The target is the NADP-reducing hydrogenase subunit HndA, from bacteria, and the binder is a nanobody.

Target sequence: MVNQEIKEKIMGIIEKYQREKEKLVMILLEVQKLTDRNYIDMEWAKLIAEELKIPYTKVYDVITFYSMFSIKPRGKYVIEICKSAPCHVNKSKDVVKEFEEILNIKMGETTPDNLFTLQYTSCIGACDVAPAIKIGEKVYGNLNKEKIQQIVMDYRNNSI

Starting nanobody: QVQLQESGGGLVQAGGSLRLSCAASGRTSSLKEMGWFRQAPGKEREFVATVLRKIDLTVYADFVKGRFTLSRDNAKNMVYLQMNSLKPEDTAVYYCGAGRGNLLRILGGSADYWGQGTQVTVSS

Modelled complex:
Amino acid sequence: MVNQEIKEKIMGIIEKYQREKEKLVMILLEVQKLTDRNYIDMEWAKLIAEELKIPYTKVYDVITFYSMFSIKPRGKYVIEICKSAPCHVNKSKDVVKEFEEILNIKMGETTPDNLFTLQYTSCIGACDVAPAIKIGEKVYGNLNKEKIQQIVMDYRNNSI
Amino acid sequence: QVQLQESGGGLVQAGGSLRLSCAASGRTSSLKEMGWFRQAPGKEREFVATVLRKIDLTVYADFVKGRFTLSRDNAKNMVYLQMNSLKPEDTAVYYCGAGRGNLLRILGGSADYWGQGTQVTVSS
């Protein structure tokens, strides 16, 4: 069911948060990073629910309610593109198109080498630096074609 | 747009209690979180507590240590922060913050919408 090594790491994270159900989001954030695939497997979610003594459906609801979580494996680097209101619509479409072209995938997909996933995210109030994206903790603003190409190149080089 | 209005701040002696309220109005259906942050003089704004909308789950900063309790009234688009056993260190401007799904920017000091803040002063 759950790989023993992964299970031990999940149990360690749960114990770190003292098995408190109020720490569910913190637990999920750490569990999602246990592999380079940025996801929480269904069986991991069931284990977490059992150990916190809460319904599995509550854990599943949290995972599916927030775009930062995923029940399905994603790329090592999740490129989050802000889906902003009308004042950014043409610039956001250009950013999405450029990433789709350089990565040879469509929005919502993961590259075949499992390095990148493209997805939308909620607006983060970065209008002053739009068009913007987020990868992990890093925000990249004032994007153009050249900056997008450099960002992808930098991440590809770091993964070698 | 979403507007947030705080109330309930004031001056209280150490060991006392206050109850803060935050009302949300406008396009509130897009909100996934509502909660509280605080900013003491000369310090960065820090996360205090939030509730996940539709999922009855509350997240607290570690320094709360059970002294503060967040509750909500979804029909009125209200969240409340009951603050007990107040310490002088709790003196700060308390801000209501709301988010559309980035979990108040991973529980830091950032939100999508802010109120104007309400002063809480705890005297020794």

Every effect on binding reported here comes from a computed score of the modelled interface, and the structures are likewise predicted; nothing has been measured.

## Trial 1: K32Y

The first substitution replaces K32, in the first binding loop (CDR1) of the nanobody, with tyrosine; binder residues are counted straight along the chain. In the starting design, K32 lies against the target's F65, and its side chain hydrogen-bonds to the backbone of that residue. Binding of the target by this binder after K32Y is predicted to improve, so the substitution is carried forward into the baseline. Y32 gives up the hydrogen bond but still packs against F65. Elsewhere, the binder's Y60 now pairs backbone to backbone with the target's E22, and N102 reaches S122, while R105 loses its packing on I124. A plausible reason for the gain is that an aromatic ring suits the aromatic F65 better than a flexible, charged chain does.

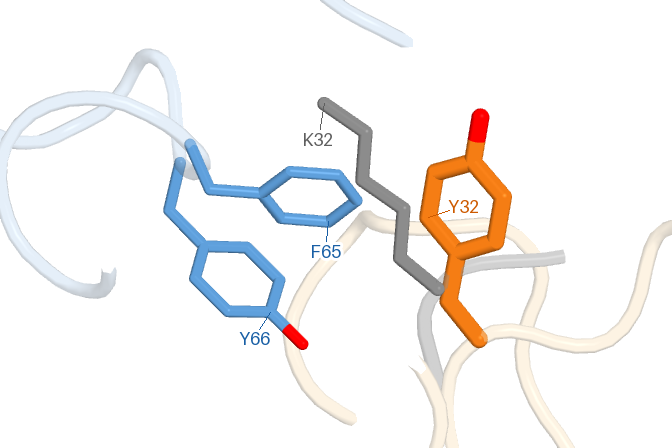
K32Y beside the target's F65 and Y66, with the old side chain in gray, the new one in orange and the target's residues in blue. The close-ups each come from a single predicted structure, whose polar contacts are dashed; a bond that most other predictions lack is treated as absent in the text.

## Trial 2: L107I

L107 sits in the third binding loop (CDR3), where it packs against V25 of the target. This trial exchanges it for isoleucine, a side chain of the same size and greasiness but branched differently. Once L107I is made, the binder is expected to grip the target more loosely than the baseline does, and L107 is kept. I107 itself touches both V25 and M26, so the local contacts do not explain the loss. Contacts fall away elsewhere: the binder's E33 and L52 no longer pack on Y66, nor I55 on D61. The change of shape may disturb the fit at a distance, though this remains an inference.

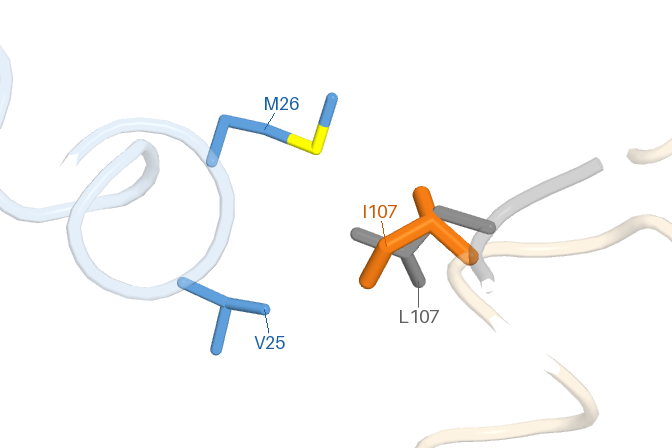
L107I beside the target's V25 and M26.

## Trial 3: I55K

I55, in the second binding loop (CDR2), packs among the target's D61, V62 and F65, and its backbone hydrogen-bonds to K58. The substitution puts a lysine there. The I55K variant's grip on the target is predicted to be far looser than before, and the baseline is unchanged. The model finds no dependable placement for the variant, so its new contacts cannot be read. The likely difficulty is a charged side chain taking the place of a greasy one beside V62 and F65; the nearby D61 does not appear to compensate.

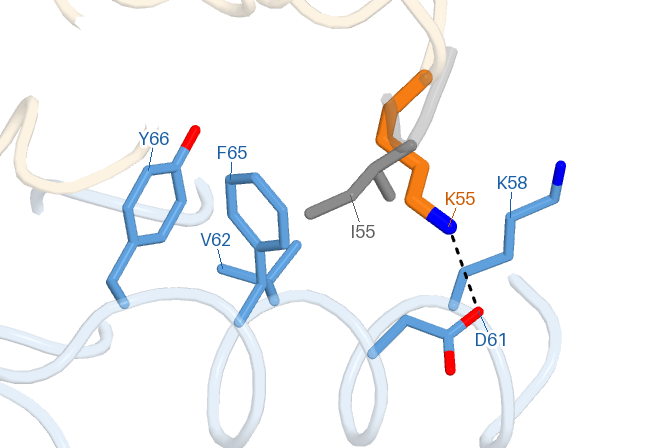
I55K in the region of the target's K58, D61, V62, F65 and Y66.

## Trial 4: N102Y

In the baseline, N102 of CDR3 packs on the target's S122, and its side chain hydrogen-bonds to the backbone of C123. Here it becomes tyrosine, which is much larger but still carries a polar group. Binding of the target by this binder after N102Y is predicted to deteriorate severely, and asparagine stays. The modelled complex is too uncertain to show what Y102 would touch. The probable cause is bulk, since a small polar residue is replaced by a large ring where the binder meets S122 and C123.

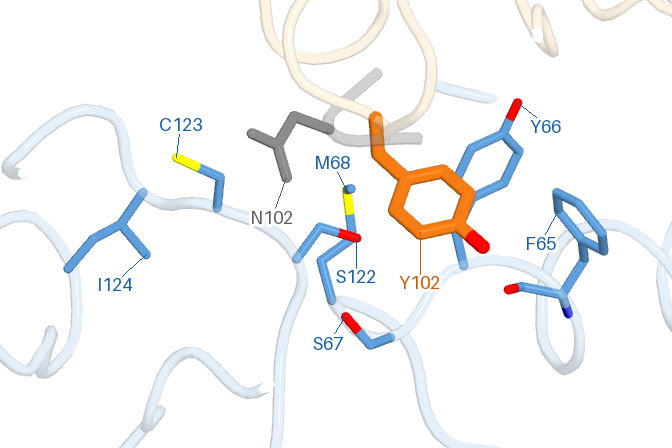
N102Y, laid onto the earlier design's pose, near the target's F65, Y66, S67, M68, S122, C123 and I124.

## Trial 5: T58L

T58, in CDR2, packs on the target's E22. The substitution swaps this small polar residue for the larger, greasy leucine. Once T58L is made, the binder is predicted to grip the target far more tightly than the baseline does, and L58 is carried forward. The new side chain makes only slight contact with K21 and E22. Around it, the binder's D62 trades its salt bridge with K23 for packing on Y17, the backbone of V64 hydrogen-bonds to K23, and L57 leaves L24. These modest exchanges do not account for so large a predicted gain, and its cause remains open.

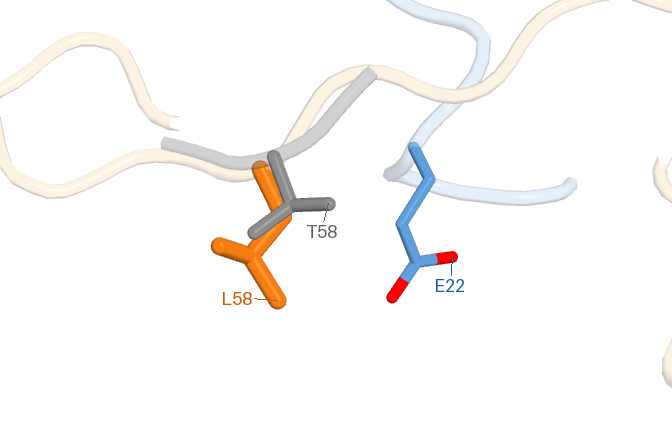
T58L beside the target's E22.

## Trial 6: I55F

Position 55 is tried again, this time with phenylalanine, which stays greasy but is larger and aromatic. The baseline's I55 packs on the target's K58, D61 and V62. The I55F variant's grip on the target is predicted to be about the same as before, so the baseline keeps I55. F55 holds D61 and V62, adds F65 and Y66, and hydrogen-bonds to K58 through its backbone. In exchange, the binder's L52 loses Y66, and the backbone hydrogen bonds from D56 to K58 and from V64 to K23 disappear. Gains and losses plausibly cancel, and a greasy side chain of either shape seems acceptable here, unlike lysine.

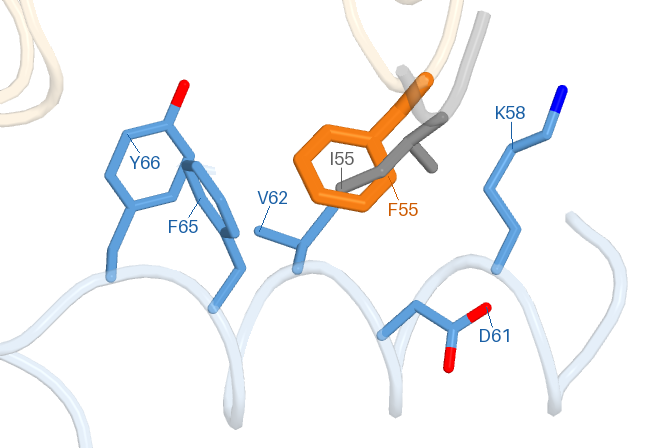
I55F among the target's K58, D61, V62, F65 and Y66.

## Trial 7: L52M + G108Q

Two substitutions are made together. L52, in CDR2, packs on the target's Y66 and becomes methionine; G108, in CDR3, has no steady contact with the target and becomes glutamine. Binding of the target by this binder after L52M + G108Q is predicted to improve, and both substitutions are carried forward. M52 now packs on V25, V62 and Y66, whereas Q108 only grazes K134. The binder's L104 gains M68 as I106 loses it; D62 leaves Y17, and the backbone hydrogen bond from D56 to K58 is lost. The longer, flexible methionine may reach more of the greasy surface, but the trial does not separate the two effects.

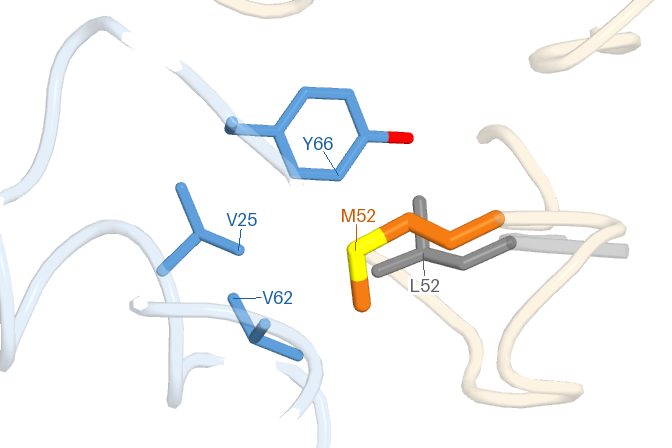
L52M beside the target's V25, V62 and Y66.

## Trial 8: M52W + R100P

The new M52, packed on the target's V25, V62 and Y66, is replaced by tryptophan. At the same time R100, a CDR3 residue that just brushes S122, becomes proline. Once M52W + R100P is made, the binder is expected to grip the target far more loosely than the baseline does, and neither substitution is kept. No trustworthy arrangement of the complex emerges, so the contacts offer no explanation. Tryptophan's bulk and proline's rigidity are both possible causes, and the pair cannot be told apart.

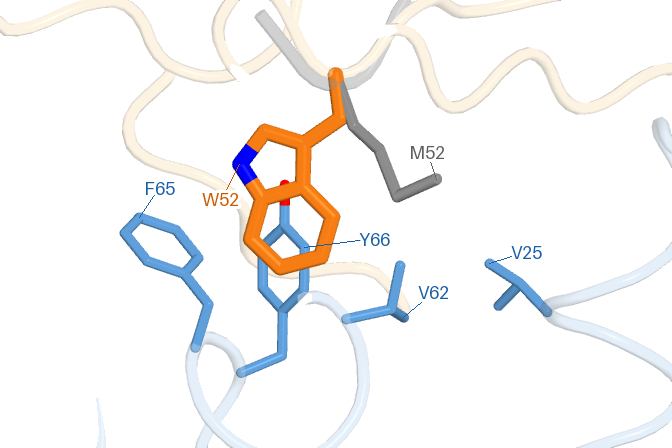
M52W, laid onto the earlier design's pose, near the target's V25, V62, F65 and Y66.

## Trial 9: E33L

E33, in CDR1, both hydrogen-bonds to the target's Y66 and packs against it. Leucine, of similar size but without charge or hydrogen-bonding groups in its side chain, takes its place. The E33L variant's grip on the target is predicted to be far looser than before, and E33 stays in the baseline. The variant's position on the target is left unresolved by the model. The likeliest reason is that leucine cannot replace the hydrogen bond to Y66.

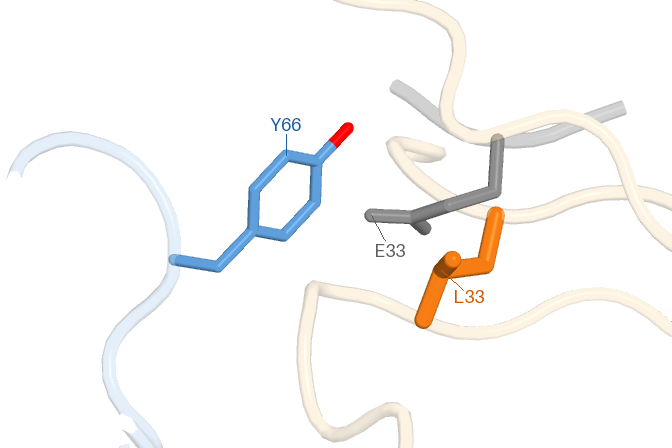
E33L beside the target's Y66.

## Trial 10: L103S

L103, in CDR3, packs on V25, Y66 and M68 of the target. The substitution shrinks it to serine, which is small and polar. Binding of the target by this binder after L103S is predicted to deteriorate severely, and L103 is retained. S103 makes only faint contact with S67, M68 and S122, and the whole binder shifts. The binder's E33 loses Y66 and M52 loses V62; a salt bridge from D62 to K23 and new contacts from N102 to F65 do not make up for this. Serine is probably too small and too polar to fill the greasy site that leucine occupies.

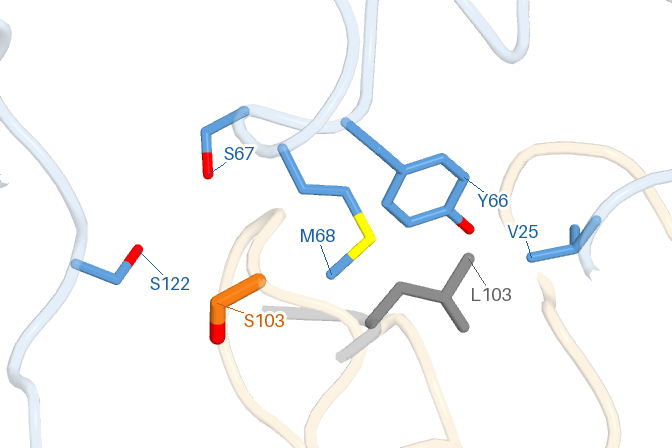
L103S near the target's V25, Y66, S67, M68 and S122.

## Trial 11: G101S + N102Y

Tyrosine returns at position 102, now with its neighbour G101 changed to serine. G101 lightly touches the target's Y66 and S122, while N102 packs on S122 and hydrogen-bonds to the backbone of C123. Once G101S + N102Y is made, the binder is predicted to grip the target far more loosely than the baseline does, and both original residues remain. Again the model cannot settle the binder on the target. The result agrees with the earlier trial of N102Y alone, in which bulk is the suspected fault; what G101S contributes is unknown.

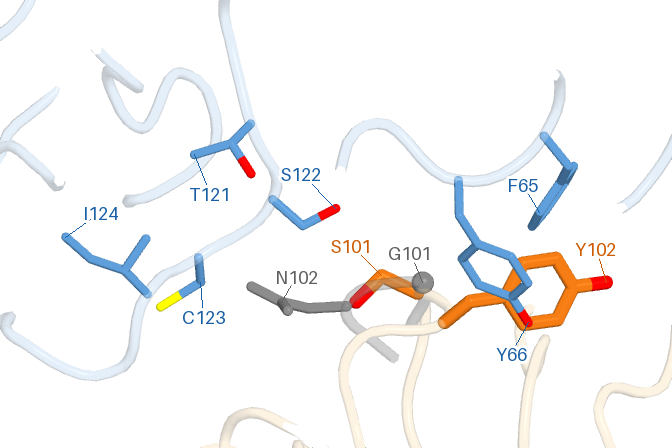
N102Y + G101S, laid onto the earlier design's pose, near the target's F65, Y66, T121, S122, C123 and I124.

## Trial 12: V59I + L103F

Both substitutions here enlarge a greasy side chain. V59, in CDR2, packs on the target's V25 and becomes isoleucine; L103 packs on V25, Y66 and M68 and becomes phenylalanine. The V59I + L103F variant's grip on the target is predicted to be far looser than before, and the baseline is unchanged. The predicted pose is not firm enough to yield contacts. As both residues meet at V25, added bulk may crowd that area, but either substitution could be responsible.

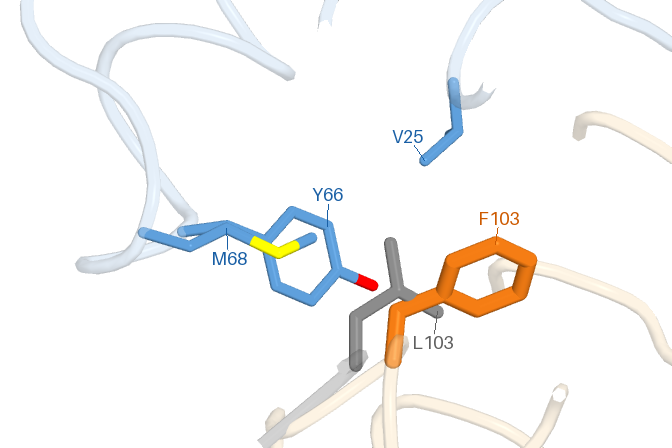
L103F beside the target's V25, Y66 and M68.

## Trial 13: Y32I + L104F

Y32, carried since the first trial, packs on the target's F65 and is changed to isoleucine. L104, in CDR3, packs on M68 and is changed to phenylalanine. Binding of the target by this binder after Y32I + L104F is predicted to deteriorate severely, and neither change is adopted. I32 still touches F65, and F104 even adds K134 and E137 to M68. The losses lie in CDR2, where the binder's M52 leaves V62 and I55 leaves K58 and D61. Losing the ring that faces F65 may also matter, but the pair hides which substitution does the harm.

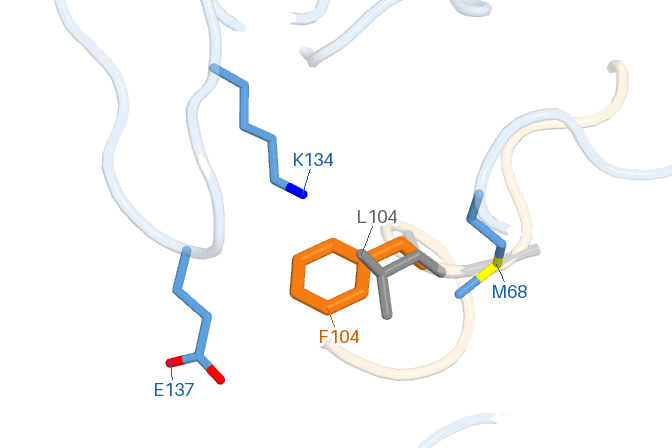
L104F beside the target's M68, K134 and E137.

## Trial 14: I55D + L57W

I55 packs on the target's K58, D61 and V62, and L57, also in CDR2, packs on I54 and K58. They become aspartate and tryptophan. Once I55D + L57W is made, the binder is expected to grip the target far more loosely than the baseline does, and both substitutions are dropped. D55 forms a salt bridge with K58, and W57 spreads over K21, E22, L24, V25, I54, K58 and V62. Yet the binder shifts, M52 loses V62, K54 loses F65, and the backbone pairing with E22 passes from Y60 to L58. Aspartate, like lysine before it, puts a charge where a greasy side chain does well, though tryptophan may share the blame.

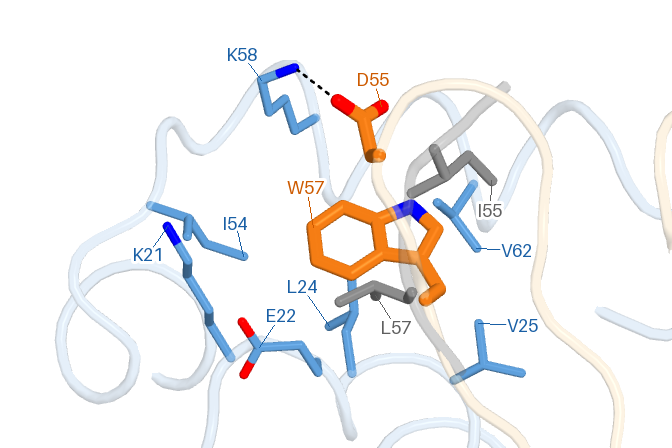
L57W + I55D in the new pose, near the target's K21, E22, L24, V25, I54, K58 and V62.

## Trial 15: M52V + N102W

M52, against the target's V25, V62 and Y66, is shortened to valine, while N102, held by S122 and the backbone of C123, becomes tryptophan. The M52V + N102W variant's grip on the target is predicted to be far looser than before, and the baseline stands. Its modelled pose is unreliable, so no contacts can be compared. A bulky ring at 102 again accompanies a large loss, which fits the suspicion about size there, but the shorter side chain at 52 may contribute.

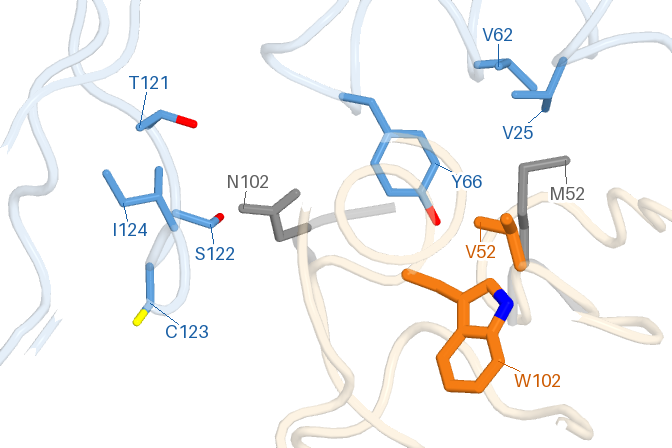
N102W + M52V, laid onto the earlier design's pose, near the target's V25, V62, Y66, T121, S122, C123 and I124.

## Trial 16: V59Y

V59, which packs on the target's V25, is replaced alone by tyrosine, a much larger and partly polar residue. Binding of the target by this binder after V59Y is predicted to deteriorate severely, and V59 remains. Y59 packs on E22 instead of V25. The binder's I55 gains F65, L104 gains L29 and D62 regains its salt bridge with K23, but M52 loses V62, and both I55 and L57 lose K58. Tyrosine is probably too large for the place that valine fills beside V25.

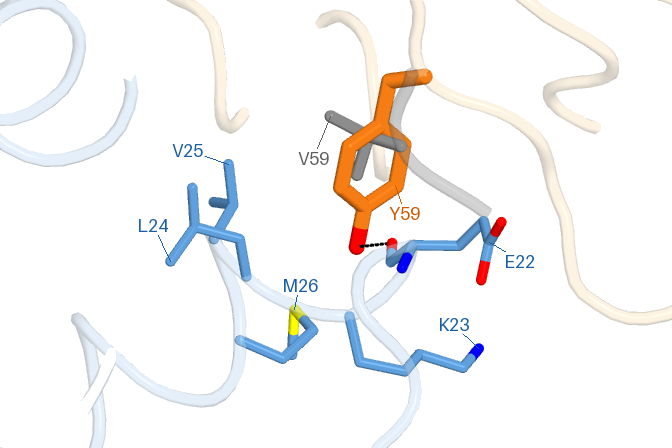
V59Y near the target's E22, K23, L24, V25 and M26.

## The resulting design

The best design overall is the baseline reached with L52M + G108Q. It combines K32Y, L52M, T58L and G108Q, and is predicted to bind far better than the starting nanobody.

Final nanobody: QVQLQESGGGLVQAGGSLRLSCAASGRTSSLYEMGWFRQAPGKEREFVATVMRKIDLLVYADFVKGRFTLSRDNAKNMVYLQMNSLKPEDTAVYYCGAGRGNLLRILQGSADYWGQGTQVTVSS

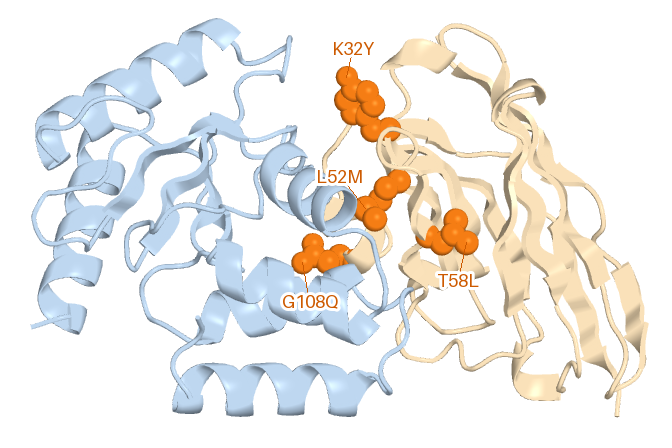
The whole final complex, with the target in pale blue, the binder in pale orange and the side chains that differ from the start as orange spheres.

## What this target favours in a binder

The predictions favour a greasy core that covers the target's V25, V62, Y66 and M68. Leucine at 103 is central to it: serine alone is strongly disfavoured, and phenylalanine fares badly in company with V59I. Methionine at 52 appears to suit the same surface, though its gain arrives together with G108Q. Valine at 59 fits beside V25, where tyrosine does not. Position 55 needs a greasy side chain, isoleucine or phenylalanine, and the predictions speak against a charge there, plainly for lysine and less certainly for aspartate.

Around this core, a few positions need particular chemistry. E33 is best kept for its hydrogen bond to Y66, and N102 for its small, polar contact with S122 and C123; large rings at 102 do badly in every trial. Tyrosine at 32 is preferred to lysine against F65. Leucine at 58 is strongly favoured over threonine, although the contacts do not show why. Leucine at 107 is modestly preferred to isoleucine.

In general, the predictions advise against adding bulk where the fit is already close, and against judging a substitution by its own new contacts alone, since several that gain contacts locally lose them elsewhere.